# Designing a nanobody against filamin

How does a small binder grip a surface that mixes oily side chains with amides and charges? Nonpolar groups gain from being covered, while polar groups give up water when buried and need a new partner in return. That is the problem posed by this site on filamin, an actin-crosslinking protein, here from Pancrustacea. All structures and binding effects described below are inferred by computation, and none has been observed in an experiment.

Target sequence: MKVYDVTAIKVKNVNNGTVGKPVVFLVETSQAGPGNLEVTVNGGRVPTSAQAQGQHTYAISFTPREAQNHTVELRFNGQDVPGSPFTCKHPFEC

Starting nanobody (VHH): EVQLVESGGGLVQAGGSLGLSCSASGLTGEILLDGWYRQAPGKQREFVARIDSDGDTNYADTVKGRFTISRDNAKNTVYLQMNSLKPEDTAVYYCSSFDIDAEDYWGQGTLVTVSS

Backbone model:
């Protein structure tokens, strides 16, 4: 019934952040069909925020509290998005 | 206090052009994304255009080729050039900014009326 394509999800890092300042990604879902985007950072230990930024665009953010690697998992309908999981390294580079 | 103020709205004939601007004041950090949205009577607010800090742009399919978003970083001002206007472009236009602290800001809106 539902047709979707997780490989059509596009991800762009728009801010690398630092301890105390948000890391921000844009996630474009317009070509992926219907579904739910799920984001976790460090297995859910780091809170995340998602804000709509237009049609099928979400700004995903989290704020590192320690100078350590942060592993970001992006899933659409339970499937890993291309490039996920990925690591924001210390100092922060995604 | 961060404030976004739109200007440039008005009445214009179909096929005409109109430029909107959005001036930001009170900014405490870098803006990551700027956008324009519109809301016509009886409809939900819809996305029009977005520009990020790298200058990458994205447009709704209904405005591609007719509208252009741009930004003047020195003035903290975002522009929307609207060409080849149609009656269906009639709406209240809102600017929006998303900053480095992941905060959203919205303007009060400016009315654009396109008559045939």
């Amino acid at each position: 019934m539902k047709v979707y394509d997780v490989t059509a999800i596009k991800v762009k890092n728009v801010n690398n952040g630092t301890v105390g300042k948000p890391v921000v990604f844009l996630v474009e879902t317009s070509q992926a069909g219907p579904g739910n985007l799920e984001v976790t950072v460090n297995g859910g230990r780091v809170p995340t925020s998602a804000q709509a930024q237009g049609q099928h665009t979400y700004a995903i953010s989290f704020t590192p509290r320690e100078a350590q690697n942060h592993t970001v998992e992006l899933r659409f309908n339970g499937q890993d998005v291309p490039g996920s999981p990925f690591t924001c390294k210390h100092p922060f580079e995604c | 206090e961060v404030q976004l103020v739109e200007s440039g709205g008005g009445l214009v004939q179909a096929g005409g052009s109109l430029g909107l601007s959005c001036s930001a004041s009170g900014l405490t950090g870098e803006i990551l994304l700027d956008g324009w949205y519109r809301q016509a009577p009886g409809k939900q607010r819809e996305f029009v255009a977005r520009i990020d800090s790298d200058g990458d742009t994205n447009y709704a399919d209904t405005v591609k080729g007719r509208f252009t978003i741009s930004r003047d970083n020195a003035k903290n001002t975002v522009y929307l050039q609207m060409n080849s206007l149609k009656p269906e472009d009639t709406a209240v236009y809102y600017c929006s900014s998303f900053d480095i602290d992941a905060e959203d800001y919205w303007g009060q809106g400016t009315l654009v009326t396109v008559s045939s």

Numbering runs sequentially along each chain and follows no antibody scheme. The target's strands present nonpolar Val14, Val24, Leu26 and Ala59 among charged Lys12 and Glu28 and polar Asn15, Gln51, Thr57 and Ser61. Its loops add Lys21, Pro22, Gln53, Gly54 and Gln55. Every mutation is made in the binder, and each variant is built on and compared with the best design so far.

## CDR3 and the acidic cluster of CDR2

What is the predicted effect of F98Q on binding?

Result: Unfavourable; binding is expected to suffer. In CDR3, Phe98 lies against the target's Val24, Gln53 and Ala59. With glutamine, no reliable pose emerges, plausibly because a flexible amide cannot replace a broad nonpolar ring. The starting design is kept.

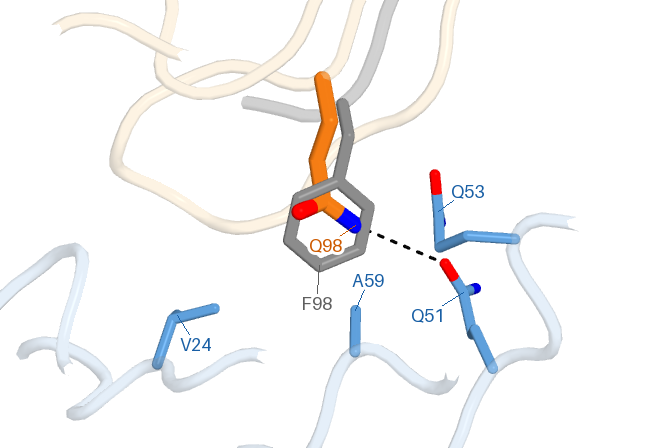
F98Q beside the target's Val24, Gln51, Gln53 and Ala59, with the old side chain gray, the new one orange and target residues blue. Here and below, any dashes link polar atoms that lie close in one sampled model; the text goes by what most predictions agree on, which may be fewer bonds.

How does D52N alter the modelled interaction?

Result: The interaction is predicted to diminish. Asp52 of CDR2, like its neighbours Asp54 and Asp56, forms a salt bridge with the target's Lys12. Asparagine keeps the shape but removes the charge, and the binder can no longer be placed with confidence. The charge seems to matter, so Asp52 stays.

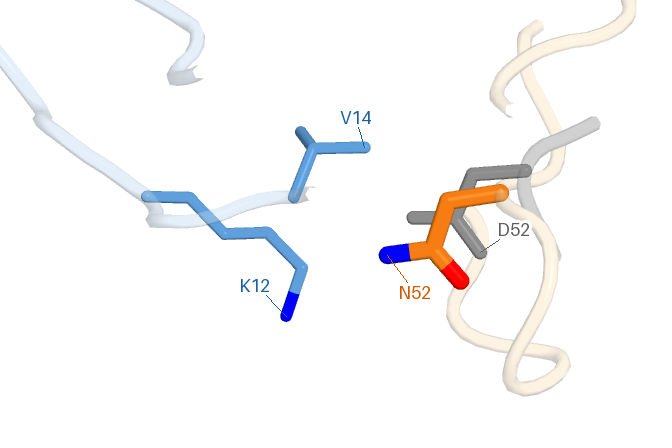
D52N with the target's Lys12 and Val14.

Is A102N positive, negative or null for predicted affinity?

Result: Negative, most likely. Ala102 of CDR3 hydrogen-bonds to the target's Gln51 through its backbone. Asparagine could in principle do the same, yet the variant has no dependable pose, so the contacts offer no explanation. It is set aside.

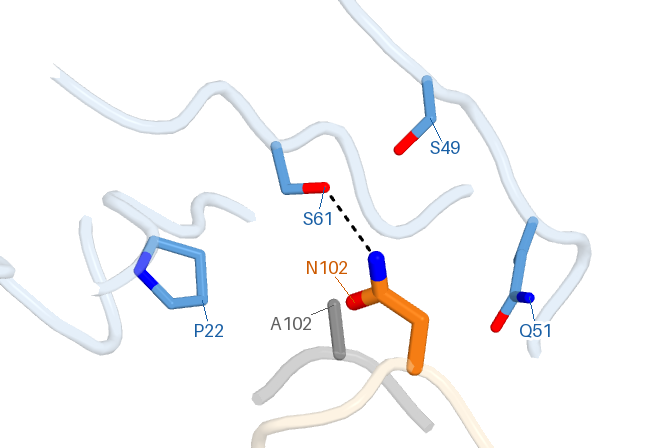
A102N with the target's Pro22, Ser49, Gln51 and Ser61.

Does A102V bring about stronger predicted binding than the best design so far?

Result: Yes, stronger binding is predicted. Valine rests against the target's Pro22, while the backbone bond to Gln51 disappears, as does the salt bridge from the binder's Asp101 to the target's Lys21. Covering the proline ring with a compact nonpolar group may outweigh those losses. A102V is carried forward.

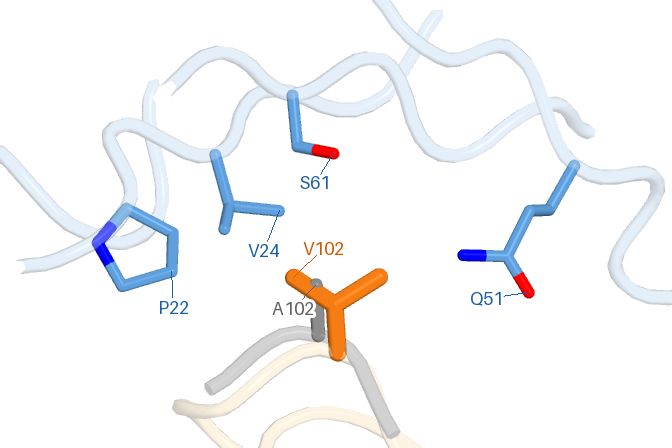
A102V with the target's Pro22, Val24, Gln51 and Ser61.

Is D104Y likely to strengthen binding?

Result: No, it is predicted to weaken it. Asp104 of CDR3 hydrogen-bonds to the target's Gln53. Tyrosine keeps such a bond and also leans on Gln51 and Gln53. However, the binder's framework residue Tyr37 loses its hold on the target's Gly54, and Phe98 shifts from the target's Gln53 to Val24. The bulky ring may disturb its neighbours, and it is not kept.

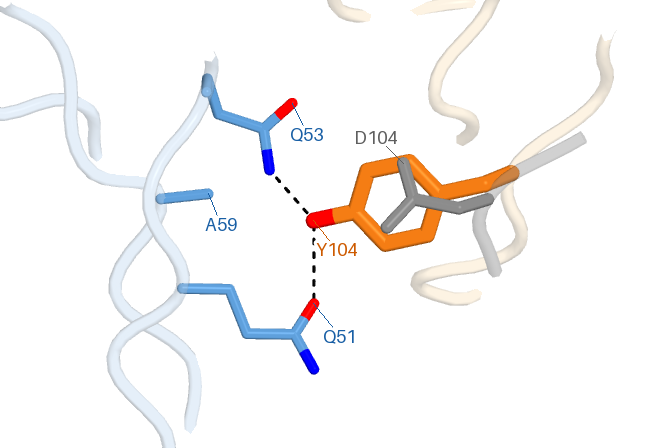
D104Y with the target's Gln51, Gln53 and Ala59.

Is predicted binding lost with D101E?

Result: No, it is roughly preserved in the model. Asp101 of CDR3 now only grazes the target's Lys21 and Pro22, and the longer glutamate restores the salt bridge to Lys21. That ion pair seems worth little, perhaps because water competes for it. Asp101 stays.

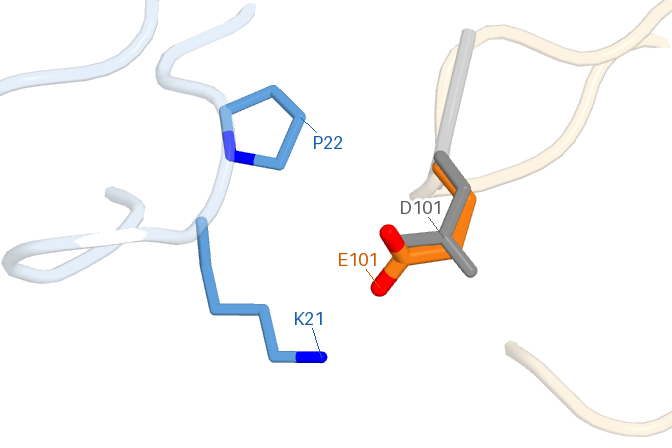
D101E with the target's Lys21 and Pro22.

What is the predicted effect of D52E together with D104N?

Result: Favourable; binding is expected to improve. Glu52 keeps the salt bridge to the target's Lys12 and reaches far enough to touch Leu26. Asn104 hydrogen-bonds to the target's Gln51 as well as Gln53, as suits an amide that can both donate and accept. Val102 gains a backbone bond to Gln51, though Tyr37 no longer presses against Gly54. Neither mutation is tested alone, so the credit belongs to the pair, and both are carried forward.

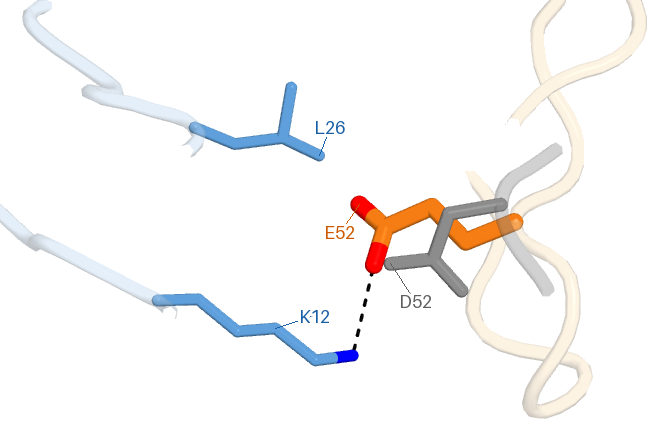
D52E with the target's Lys12 and Leu26.

How does N104L alter the modelled interaction?

Result: The interaction is predicted to diminish. Leucine is similar in size to asparagine, but its side chain cannot hydrogen-bond and hardly reaches the target's Gln51 and Gln53. Together with the tyrosine variant, this suggests that a compact polar group suits position 104. Asn104 stays.

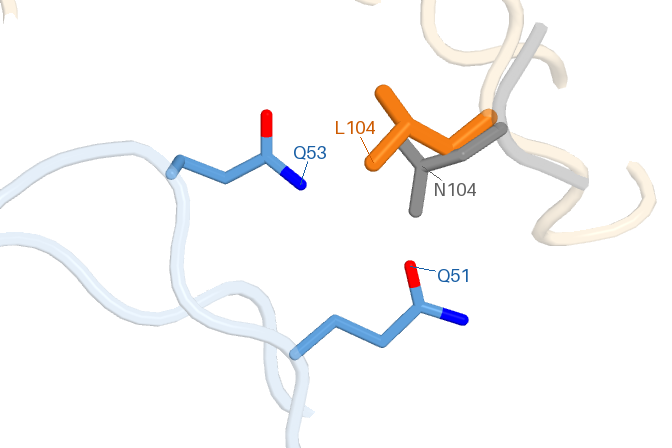
N104L with the target's Gln51 and Gln53.

Is D54N positive, negative or null for predicted affinity?

Result: Negative, most likely. The CDR2 salt bridge from Asp54 to the target's Lys12 is gone, Asn54 finds no consistent partner, and the binder settles in a different pose. As at position 52, the negative charge appears to help position the binder. Asp54 stays.

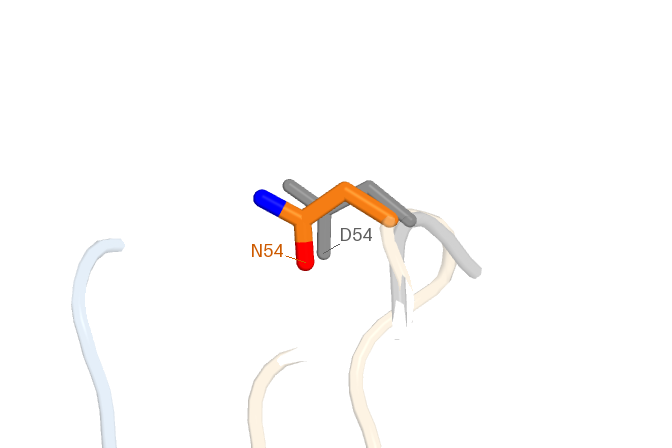
D54N, with the earlier binder superimposed on the new pose and no target residue near enough to draw.

Do F98H and V102L together bring about stronger predicted binding?

Result: No, predicted binding weakens greatly. In the best design so far, Phe98 covers the target's Gln53 and Ala59, while Val102 touches Pro22 and Ser61 and bonds to Gln51 through its backbone. The variant yields no trustworthy pose. Histidine is smaller and more polar than phenylalanine, and leucine is longer than valine, so either could spoil the fit. Both are dropped.

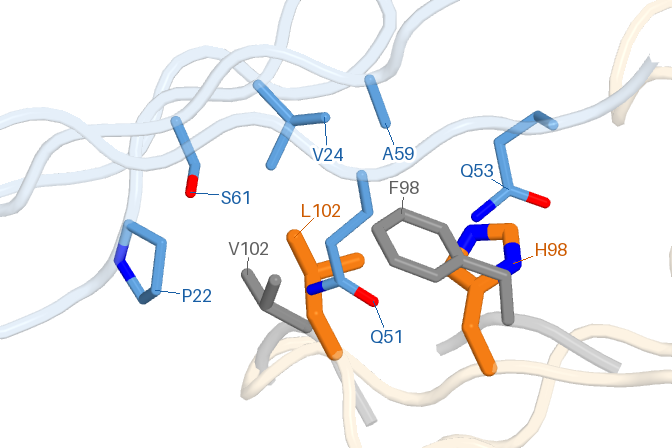
F98H and V102L superimposed on the earlier pose, with the target's Pro22, Val24, Gln51, Gln53, Ala59 and Ser61.

## CDR1 and the nonpolar strand face

Is L32F with F98D likely to strengthen binding?

Result: No, it is predicted to weaken it severely. Leu32 of CDR1 sits against the target's Asn15 and Val24, and Phe98 against Gln53 and Ala59. Once both change, the complex cannot be modelled reliably. Burying an aspartate in place of a ring is probably costly, but the effect of the larger residue at 32 cannot be separated from it. Neither is kept.

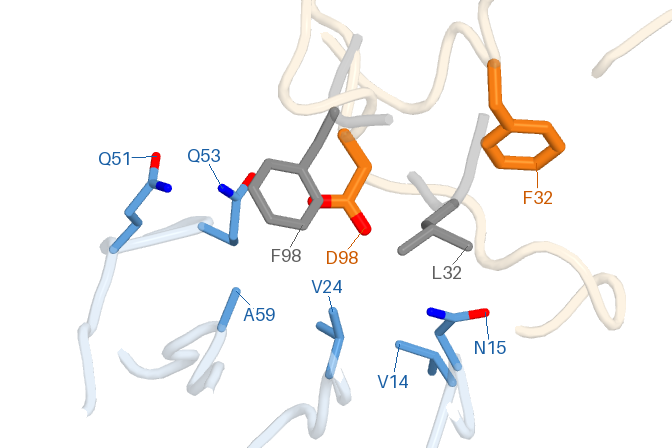
L32F and F98D superimposed on the earlier pose, with the target's Val14, Asn15, Val24, Gln51, Gln53 and Ala59.

Is predicted binding lost with L33S?

Result: No, it stays about the same in the model. Leu33 of CDR1 contacts the target's Leu26 and Gln53, whereas serine merely brushes Gln53. Val102 also loses its backbone bond to the target's Gln51. These contacts seem dispensable, but with nothing gained, Leu33 stays.

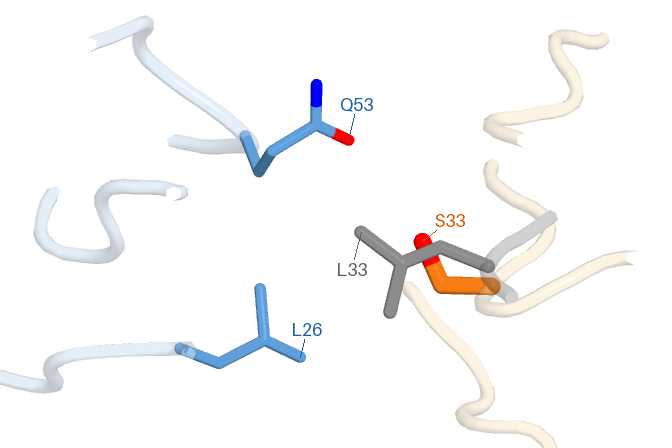
L33S with the target's Leu26 and Gln53.

What is the predicted effect of L33F?

Result: Neutral; binding is expected to be about the same. The ring keeps leucine's contacts and adds the target's Val14. In the framework, Tyr37 closes on the target's Gly54, and Gln44 and Arg45 meet its Gln55. Meanwhile the binder's Arg50 loses its contacts with the target's Gln53 and Thr57. Gains and losses may cancel, and position 33 appears to tolerate both small and large residues. Leu33 is kept.

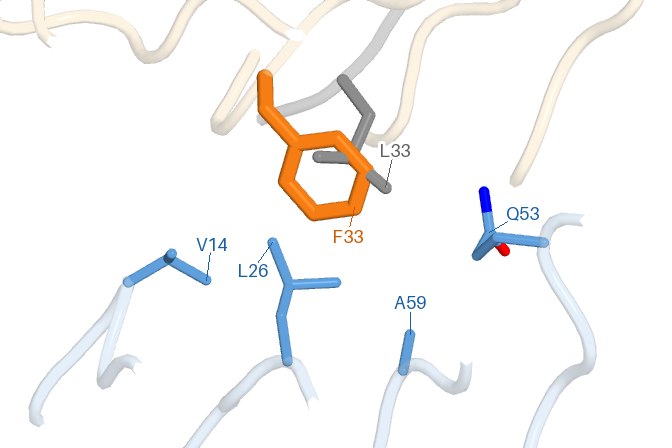
L33F with the target's Val14, Leu26, Gln53 and Ala59.

## Around the target's Gln53 and Thr57

How does R50Y alter the modelled interaction?

Result: The interaction is predicted to be greatly enhanced. Arg50 of CDR2 forms a salt bridge with the target's Glu28, bonds to the backbone of Gln53, and both touches and bonds to Thr57. Tyrosine gives up the salt bridge and the backbone bond, but lies against Gln53 and Thr57 while still hydrogen-bonding to Thr57. Leu32 gains the target's Val14, and Leu33 leaves Leu26. A rigid ring with a polar tip may fit here at less cost than a flexible charged chain. R50Y is carried forward.

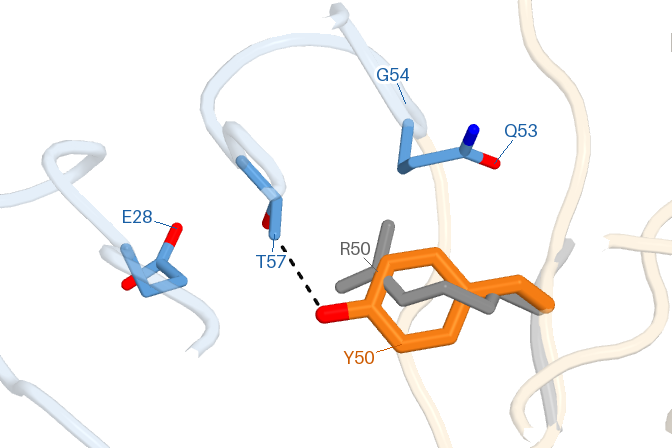
R50Y with the target's Glu28, Gln53, Gly54 and Thr57.

Is F98Y positive, negative or null for predicted affinity?

Result: Negative, most likely. Tyrosine covers the target's Val24, Gln53 and Ala59 just as phenylalanine does. Elsewhere, Tyr37 moves its hydrogen bond from the target's Gly54 backbone to that of Gln53, and Leu33 regains Leu26. The contacts do not clearly explain the decline, though the added hydroxyl may be buried without a partner. Phe98 stays.

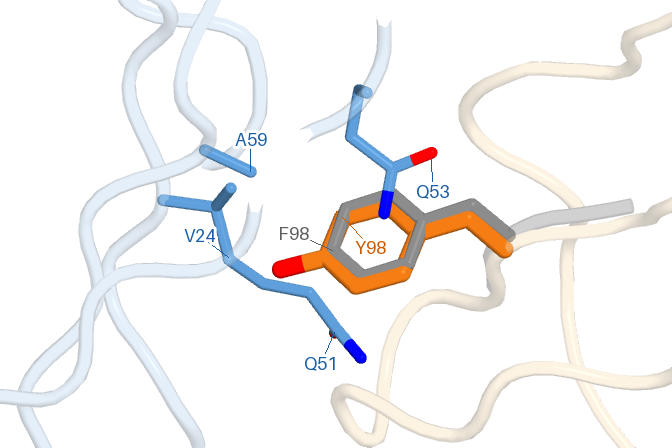
F98Y with the target's Val24, Gln51, Gln53 and Ala59.

Do L32A and Y50K together bring about stronger predicted binding?

Result: No, predicted binding weakens greatly. Leu32 spans the target's Val14, Asn15 and Val24, but alanine makes no lasting contact. Lys50 hydrogen-bonds to the target's Thr57 without the ring's packing, and the pose changes. Lost packing at either position could be responsible, and both mutations are dropped.

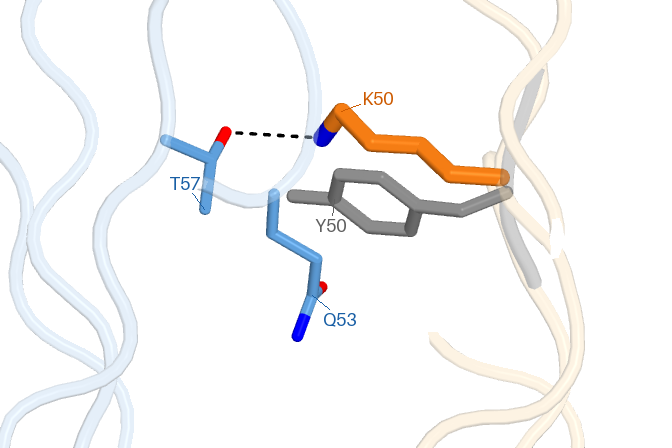
Y50K with the target's Gln53 and Thr57.

Is Y50N with V102N likely to strengthen binding?

Result: No, it is predicted to weaken it. Asn50 bonds to the target's Thr57 and the Gln53 backbone but lacks tyrosine's packing. Asn102 touches the target's Pro22 and Val24 and bonds to Ser61, with no backbone bond to Gln51. The binder's Asn58 gains a bond to the target's Glu28, but Glu52 leaves Leu26 and approaches that same acid, where like charges may repel. Leu32 also loses the target's Val14. The pair is not kept.

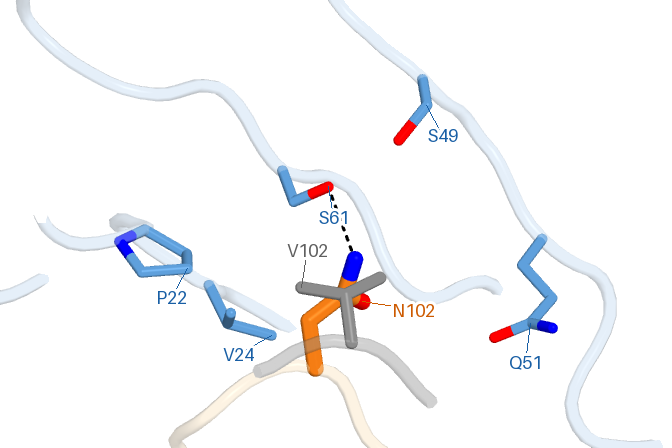
V102N with the target's Pro22, Val24, Ser49, Gln51 and Ser61.

Is predicted binding lost with Y50N alone?

Result: Yes, it declines sharply in the model. Asn50 bonds only to the target's Gln53 backbone. Tyr37 loses its bond to the target's Gly54, Glu52 its packing against Lys12, and Phe98 its contact with Val24. The ring at 50 therefore seems to support the wider interface. Because this drop is larger than the pair's, V102N may partly compensate in this setting. Tyr50 stays.

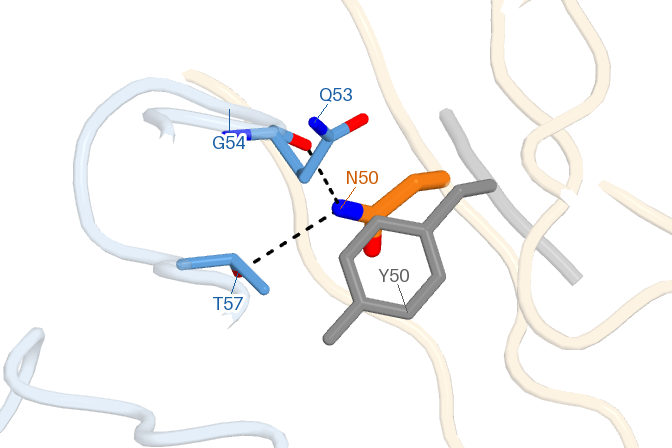
Y50N with the target's Gln53, Gly54 and Thr57.

## The interface as a whole

The best design overall carries R50Y, D52E, A102V and D104N. It is predicted to bind far better than the starting nanobody, and its interface is modelled with confidence.

Final sequence: EVQLVESGGGLVQAGGSLGLSCSASGLTGEILLDGWYRQAPGKQREFVAYIESDGDTNYADTVKGRFTISRDNAKNTVYLQMNSLKPEDTAVYYCSSFDIDVENYWGQGTLVTVSS

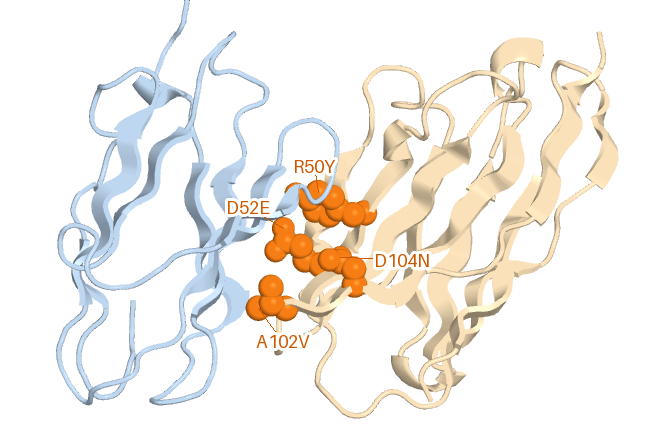
The final complex, with the target pale blue, the binder pale orange and the side chains that differ from the start as orange spheres.

What does this target want from a binder? The predictions favour rings at two binder positions: tyrosine at 50, against the target's Gln53 and Thr57, and phenylalanine at 98, over Val24, Gln53 and Ala59. They also favour acids facing the target's Lys12, at 52 and 54, with Asp56 joining them though never varied. Valine suits 102, beside the target's Pro22, and a compact polar residue such as asparagine suits 104, between Gln51 and Gln53. Leu32 covers the target's Val14, Asn15 and Val24, although it is changed only alongside other mutations. Positions 33 and 101 appear more forgiving.

The predictions argue against neutralising 52 or 54, adding polarity at 98, shrinking the ring at 50 to an amide, or placing leucine or tyrosine at 104. Nor do they reward every salt bridge: the favoured design engages the target's Lys12 and does without bridges to Lys21 and Glu28.